The target is a bacterial DUF1569 domain-containing protein.

Target sequence: MPTIFDPAARAGLMTRVGALAPEAPRRWGRMDAPLMLAHLTEALRMATGDLPIAPRGGPLSWPPVRHAIIHWLPFPKGAPTAPELLSRAAVDFDVERRQLAGLLERVAAPAHTFGAHPAFGTLSREDWGVLIYRHMDNHLRQFSA

Starting minibinder: MNLERYKAADMLFAEYVLEMAGLDDPAERERVARRFQRRLDGLPPDQQAFFRQLLRETAEVQQ

All structures and binding effects here are computed from modelled interfaces, and none is measured.

The first mutant changes the binder's Val17 to Tyr, and its predicted binding is far worse than that of the starting design, our incumbent. Val17, on the first helix, rests against target Val65 and Ile69, a match of small, branched hydrophobic groups. With tyrosine, the model finds no reliable way to seat the binder. A long aromatic ring probably needs more room than this spot offers.

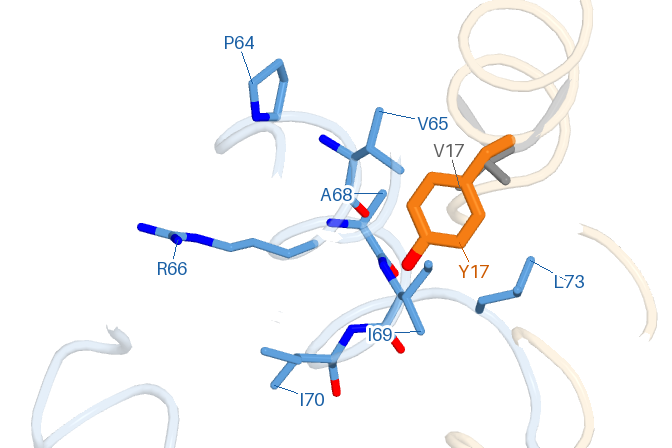
Val17 to Tyr, overlaid on the earlier pose near target Val65 and Ile69, with the old side chain gray, the new one orange and target residues blue. Throughout, dashed lines are the polar contacts of just the one model drawn; the description keeps to bonds found in a majority of the models.

Substituting Asp10 to Glu and Leu18 to Phe in the binder is predicted to weaken binding sharply. In the incumbent, Asp10 lies against target Pro59 and Trp62, and Leu18 against Pro64. The mutant has no trustworthy pose. Both substitutions keep the general chemistry while adding size, but either could be responsible.

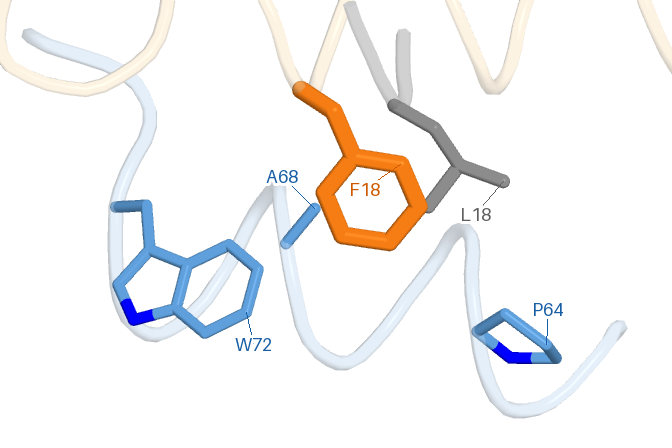
Leu18 to Phe beside target Pro64, Ala68 and Trp72.

Carrying Arg29 to Tyr, the binder is expected to hold the target far more weakly than the incumbent does. Arg29 reaches from the second helix to target Pro74. Aromatic rings often stack well on proline, yet this mutant cannot be placed with confidence. Arginine's flexibility or charge may matter, though its modest contact does not explain so large a loss.

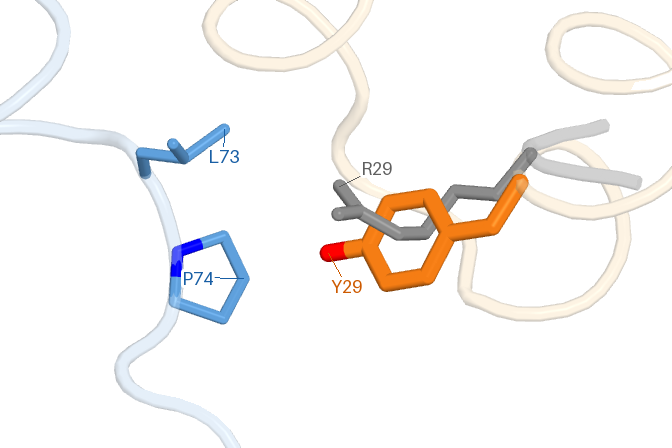
Arg29 to Tyr, overlaid on the earlier pose near target Leu73 and Pro74.

The next mutant pairs Phe13 to Trp with Thr58 to Asn and comes out far worse in the prediction. Phe13 covers target Pro59 and Leu60, while Thr58, on the third helix, meets target Ile69. No dependable complex emerges. Tryptophan may crowd the first site, or the polar amide of asparagine may be a poor neighbor for isoleucine.

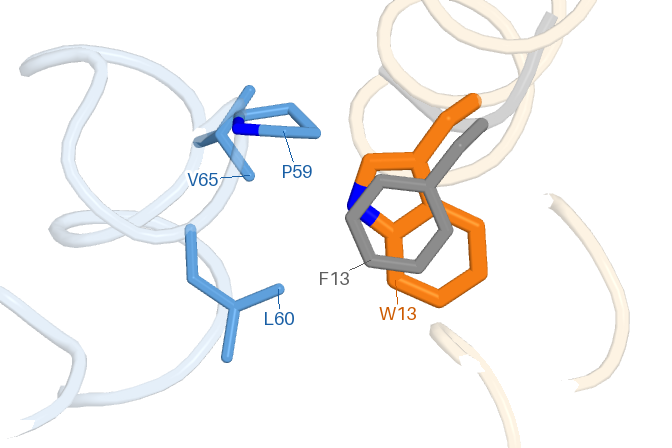
Phe13 to Trp, overlaid on the earlier pose near target Pro59, Leu60 and Val65.

Leu18 to Phe, now combined with Arg29 to Glu, greatly reduces modelled binding. These positions normally touch target Pro64 and Pro74, respectively, and the mutant's placement is uncertain. Phenylalanine at 18 now features in two poor mutants, but the charge reversal at 29 could account for this result by itself.

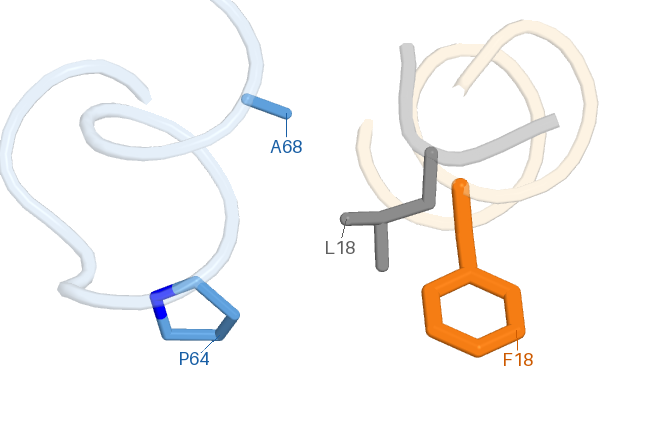
Leu18 to Phe, overlaid on the earlier pose near target Pro64 and Ala68.

With Gln63 to Ile, the design is predicted to be a much weaker binder. Gln63 is the binder's last residue. Its backbone hydrogen-bonds to target His39 and His135, and it also bonds to the backbone of target Pro80. Isoleucine yields no convincing pose, perhaps because its branched side chain cannot hydrogen-bond and makes it harder for the chain end to settle by the histidines.

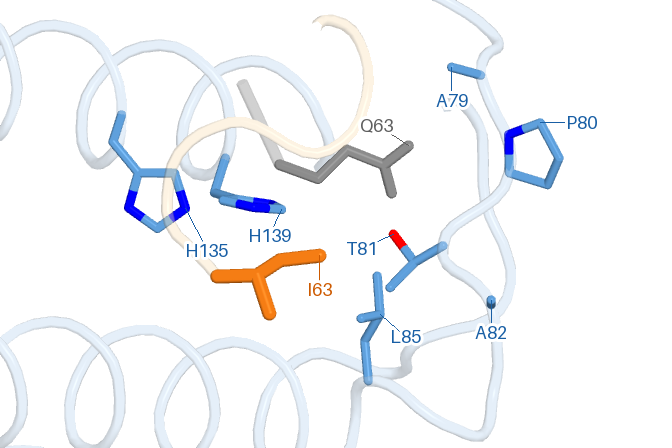
Gln63 to Ile, overlaid on the earlier pose near target Pro80, His135 and His139.

Leu18 to Tyr, tested alone, gives far worse computed binding than the incumbent. Where leucine sits against target Pro64, tyrosine leaves the whole arrangement in doubt. Taken with the phenylalanine mutants, this suggests that a rigid aromatic ring is a poor substitute for leucine here.

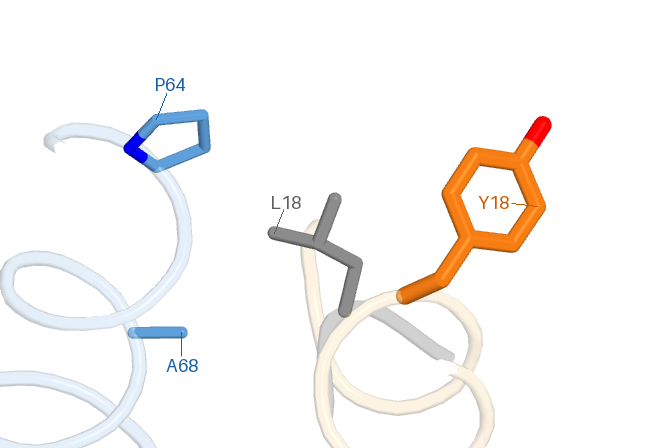
Leu18 to Tyr beside target Pro64 and Ala68.

Changing the binder's Ala21 to Gln is predicted to cut binding severely. Ala21 sits in the loop after the first helix, with its methyl group against target Ala68 and Trp72. The glutamine mutant has no well-defined position on the target. A methyl contact implies a close approach, which a longer, polar side chain would plausibly obstruct.

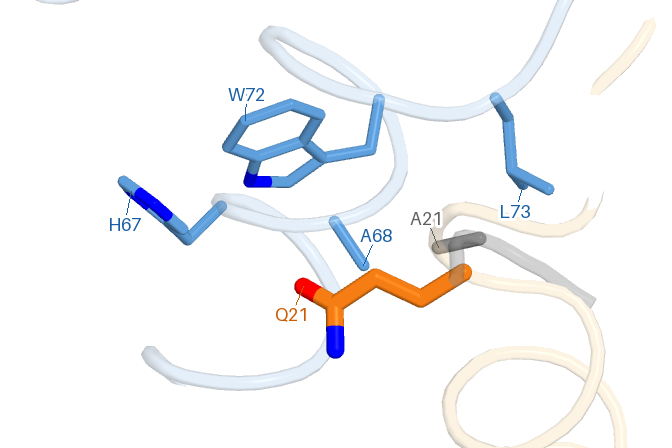
Ala21 to Gln beside target Ala68, Trp72 and Leu73.

Bearing Val17 to Met and Val61 to Leu, the binder is expected to be far weaker than the incumbent. Val17 contacts target Val65 and Ile69, and Val61 nestles among target Leu60, His117 and Phe120. Both replacements are hydrophobic, yet no credible pose results. At one site or both, shape seems to matter as well as greasiness.

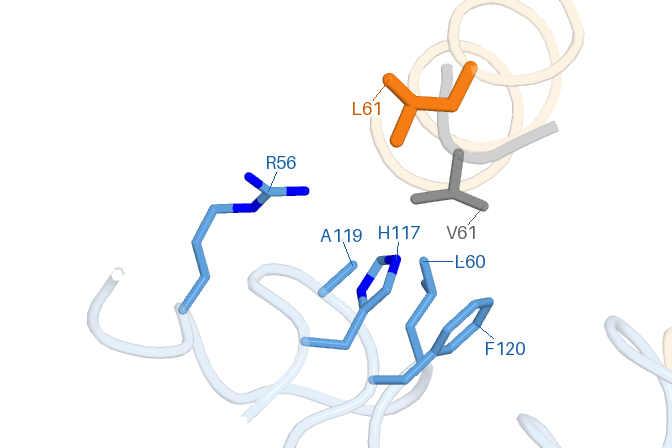
Val61 to Leu, overlaid on the earlier pose near target Leu60, His117 and Phe120.

The mutant with Leu54 to Trp and Thr58 to Val is better in predicted binding and becomes the incumbent. Leu54 touches only target Pro59, whereas tryptophan spans Pro59 and Leu60. Val58 keeps threonine's contact with target Ile69 and also reaches Leu60. Valine has nearly the shape of threonine, with a methyl in place of the hydroxyl. Both substitutions thus bring nonpolar surface to Leu60, a likely source of the gain, though their shares cannot be separated.

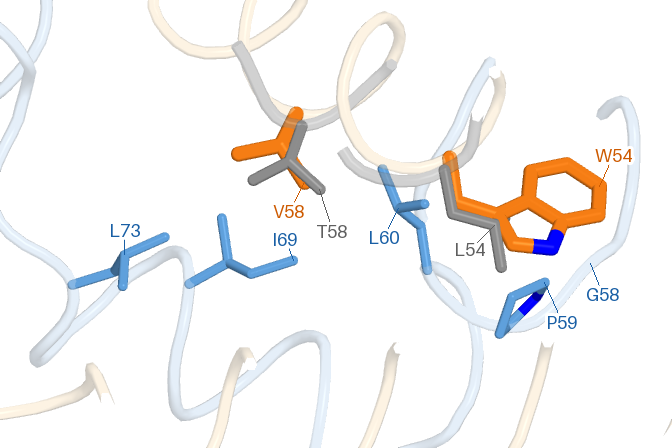
Leu54 to Trp and Thr58 to Val beside target Pro59, Leu60 and Ile69.

On this new background, Phe13 to Tyr with Glu57 to Met is predicted to weaken binding greatly. Phe13 lies on target Pro59 and Leu60, and Glu57 forms a salt bridge with target Arg56 while leaning on Leu60. The mutant cannot be positioned reliably. Methionine cannot make that salt bridge, and tyrosine brings a hydroxyl to a nonpolar patch, so either may be costly.

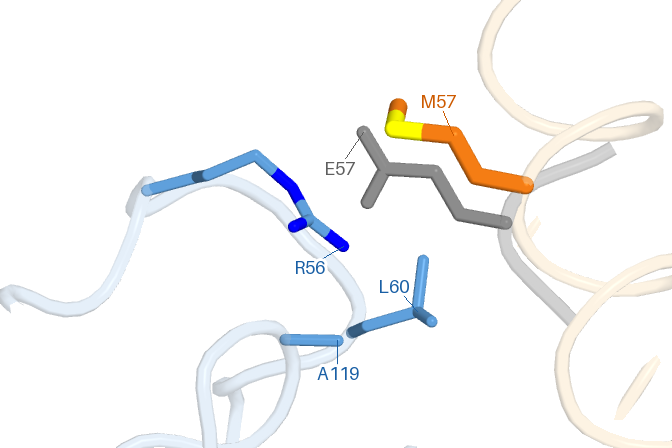
Glu57 to Met, overlaid on the earlier pose near target Arg56, Leu60 and Ala119.

Carrying Asp10 to Leu and Ala21 to Ser, the design is a far weaker binder by prediction. It also adopts a different pose. Position 10 leaves target Pro59 and Trp62 for Pro64, Ala68 and Trp72, while position 21 leaves Trp72 and only grazes Leu60. Leucine finds hydrophobic partners, but in an arrangement that gives up the original fit.

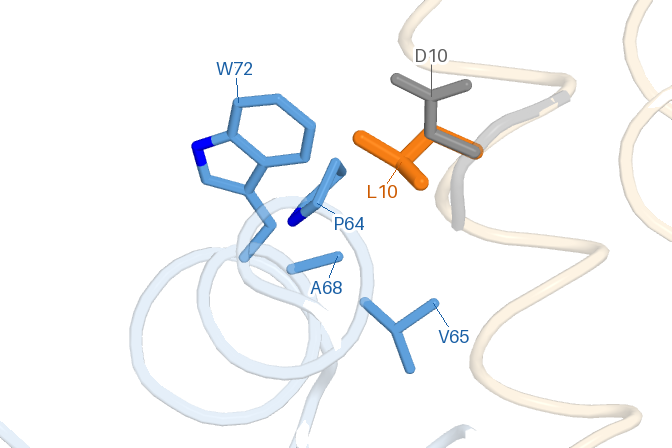
Asp10 to Leu near target Pro64, Ala68 and Trp72, with the old binder overlaid on the new pose.

Against the incumbent, Val17 to Thr plus Glu57 to Asn is computed to be far worse. The model offers no secure pose. Threonine would put a hydroxyl beside target Val65 and Ile69, and asparagine lacks the charge to pair with target Arg56. Both mutants that remove Glu57 fare badly, but each has a second substitution, so the salt bridge's importance remains an inference.

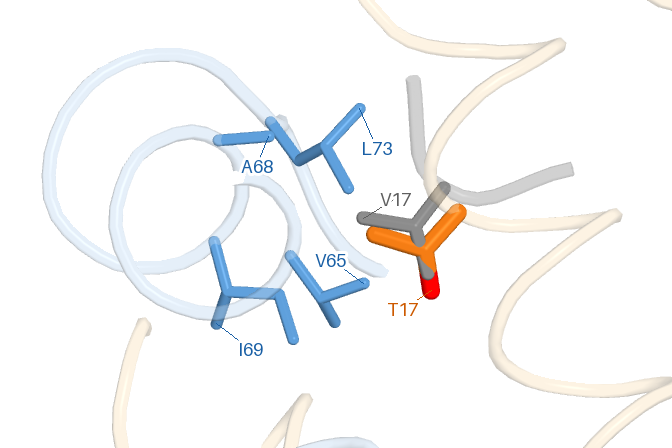
Val17 to Thr beside target Val65, Ala68 and Ile69.

Trp54 to Met in the binder weakens predicted binding. Methionine still touches target Pro59 and Leu60, although binder Val61 loses contact with target His117. Since this substitution is made alone, it shows that the side chain at 54 matters even when its partners stay the same. The broad, rigid indole probably covers them better than a slender, flexible chain.

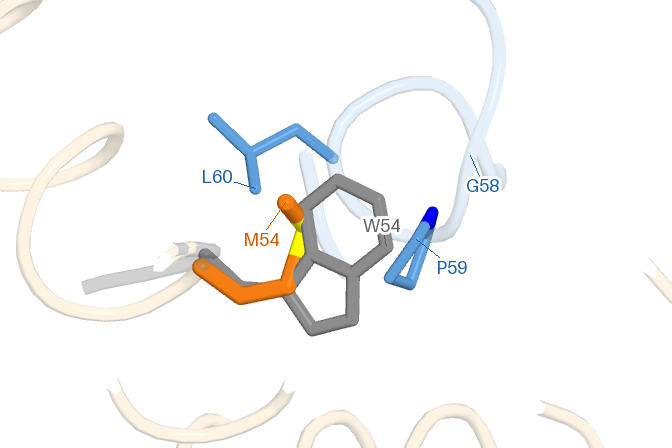
Trp54 to Met beside target Gly58, Pro59 and Leu60.

With Leu23 to Tyr and Trp54 to Phe, the binder is expected to be weaker than the incumbent. Loop position 23 makes no lasting target contact with either residue. Phenylalanine keeps target Pro59 but loses Leu60, and new contacts of binder Glu57 with target Arg56 and binder Gln63 with target Leu85 do not make up the difference. The smaller ring is the likelier cause, though an indirect effect of Tyr23 is possible.

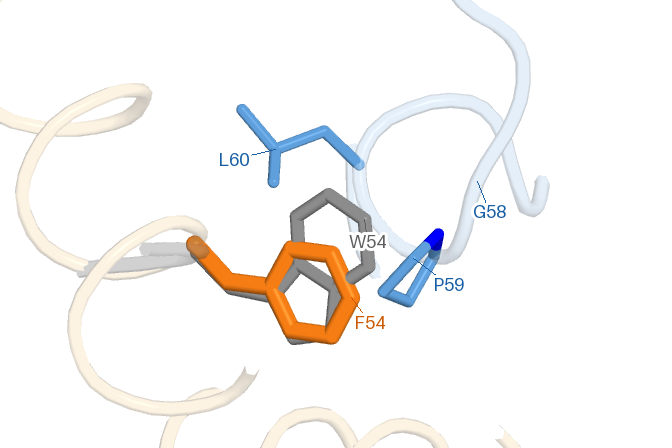
Trp54 to Phe beside target Gly58, Pro59 and Leu60.

The mutant combining Met20 to Ile and Arg29 to Ile is far worse in modelled binding. In the incumbent these residues merely brush target Leu73 and Pro74, respectively, yet replacing them leaves no reliable pose. Such light contacts do not explain the result. The substitutions might instead disturb the binder's own helices.

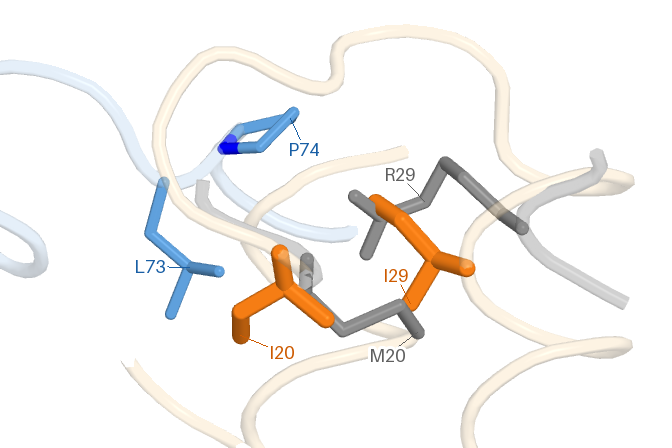
Met20 to Ile and Arg29 to Ile, overlaid on the earlier pose near target Leu73 and Pro74.

Gly22 to Leu together with Gln62 to Tyr leaves predicted binding about as it is, and the incumbent stays. Neither residue at 22 engages the target steadily. Gln62 hydrogen-bonds to the backbone of target Pro74 and lies against Phe75 and Pro76. Tyrosine bonds instead to the backbone of target Ile69 and lies against Phe75, Leu131 and His135, while binder Val61 loses target His117. This looks like an even exchange of contacts.

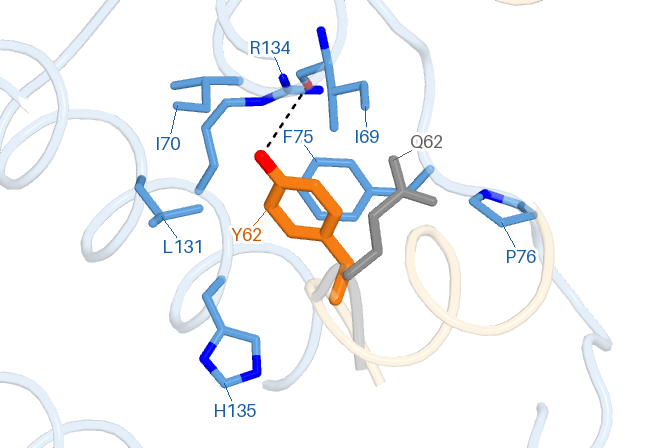
Gln62 to Tyr beside target Ile69, Phe75, Leu131 and His135.

Carrying Tyr6 to Met, the design is predicted to bind more strongly and takes over as the incumbent. Tyr6, near the binder's N-terminus, has no stable target contact, whereas methionine settles against target Trp62. Its flexible, sulfur-containing chain suits an aromatic face. Elsewhere, binder Glu60 gains a salt bridge with target Arg56 and Gln63 reaches target Leu85, while Val61 loses target His117 and Gln62 loses target Pro76. The benefit may therefore include a small resettling of the whole binder.

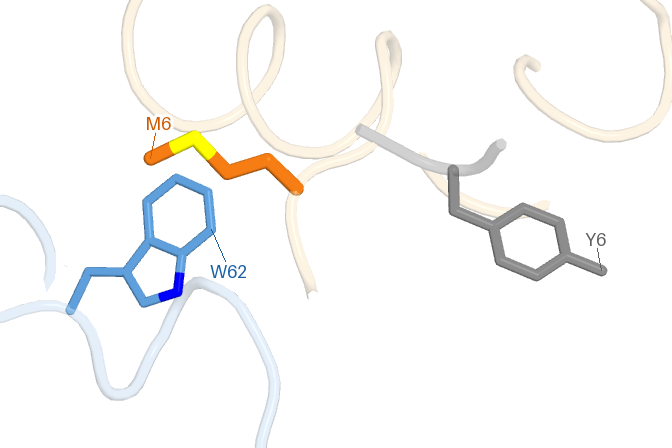
Tyr6 to Met beside target Trp62, with the old binder overlaid on the new pose.

The best design overall carries Tyr6 to Met, Leu54 to Trp and Thr58 to Val. Its predicted binding is far better than that of the start, and its interface is modelled with confidence.

Final sequence: MNLERMKAADMLFAEYVLEMAGLDDPAERERVARRFQRRLDGLPPDQQAFFRQWLREVAEVQQ

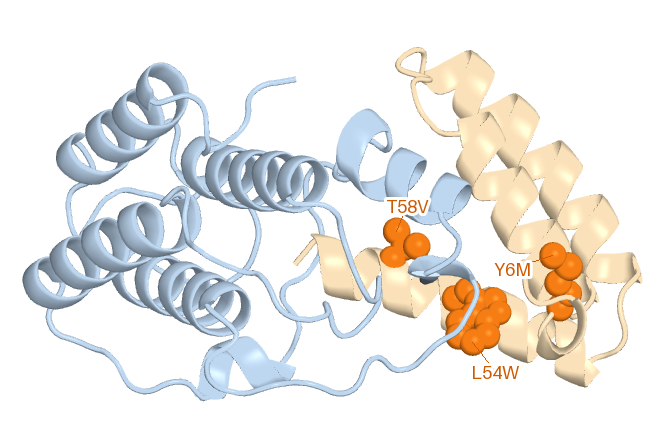
The final complex, with the target pale blue, the binder pale orange and the side chains that differ from the start as orange spheres.

For this target, the predictions favor nonpolar cover over its Pro59, Leu60 and Trp62. The binder supplies this with Phe13, a broad Trp54 and a compact Val58 around Pro59 and Leu60, and with Met6, Met11 and Ala14 on Trp62. Asp10 touches both Pro59 and Trp62 and is best retained. Small side chains suit the closer approaches: Val17 at target Val65 and Ile69, Ala21 at target Trp72, and Val61 at target Phe120. In the final model, binder Gly22 also forms a backbone hydrogen bond with Trp72.

The favored polar features are acidic residues at binder positions 57 and 60, facing target Arg56, and a terminal Gln63, which hydrogen-bonds with target His39, His135 and His139 and the backbone of Pro80 and Ala82. Position 62 appears to accept glutamine or tyrosine, each able to touch target Phe75 and bond to the target's backbone.

The predictions argue against bulk at 17 and 21, an aromatic ring at 18, isoleucine at 63, a smaller side chain at 54 and replacement of Arg29. Changes to Phe13, Glu57 and Val61 also look risky, although they are tested only in pairs.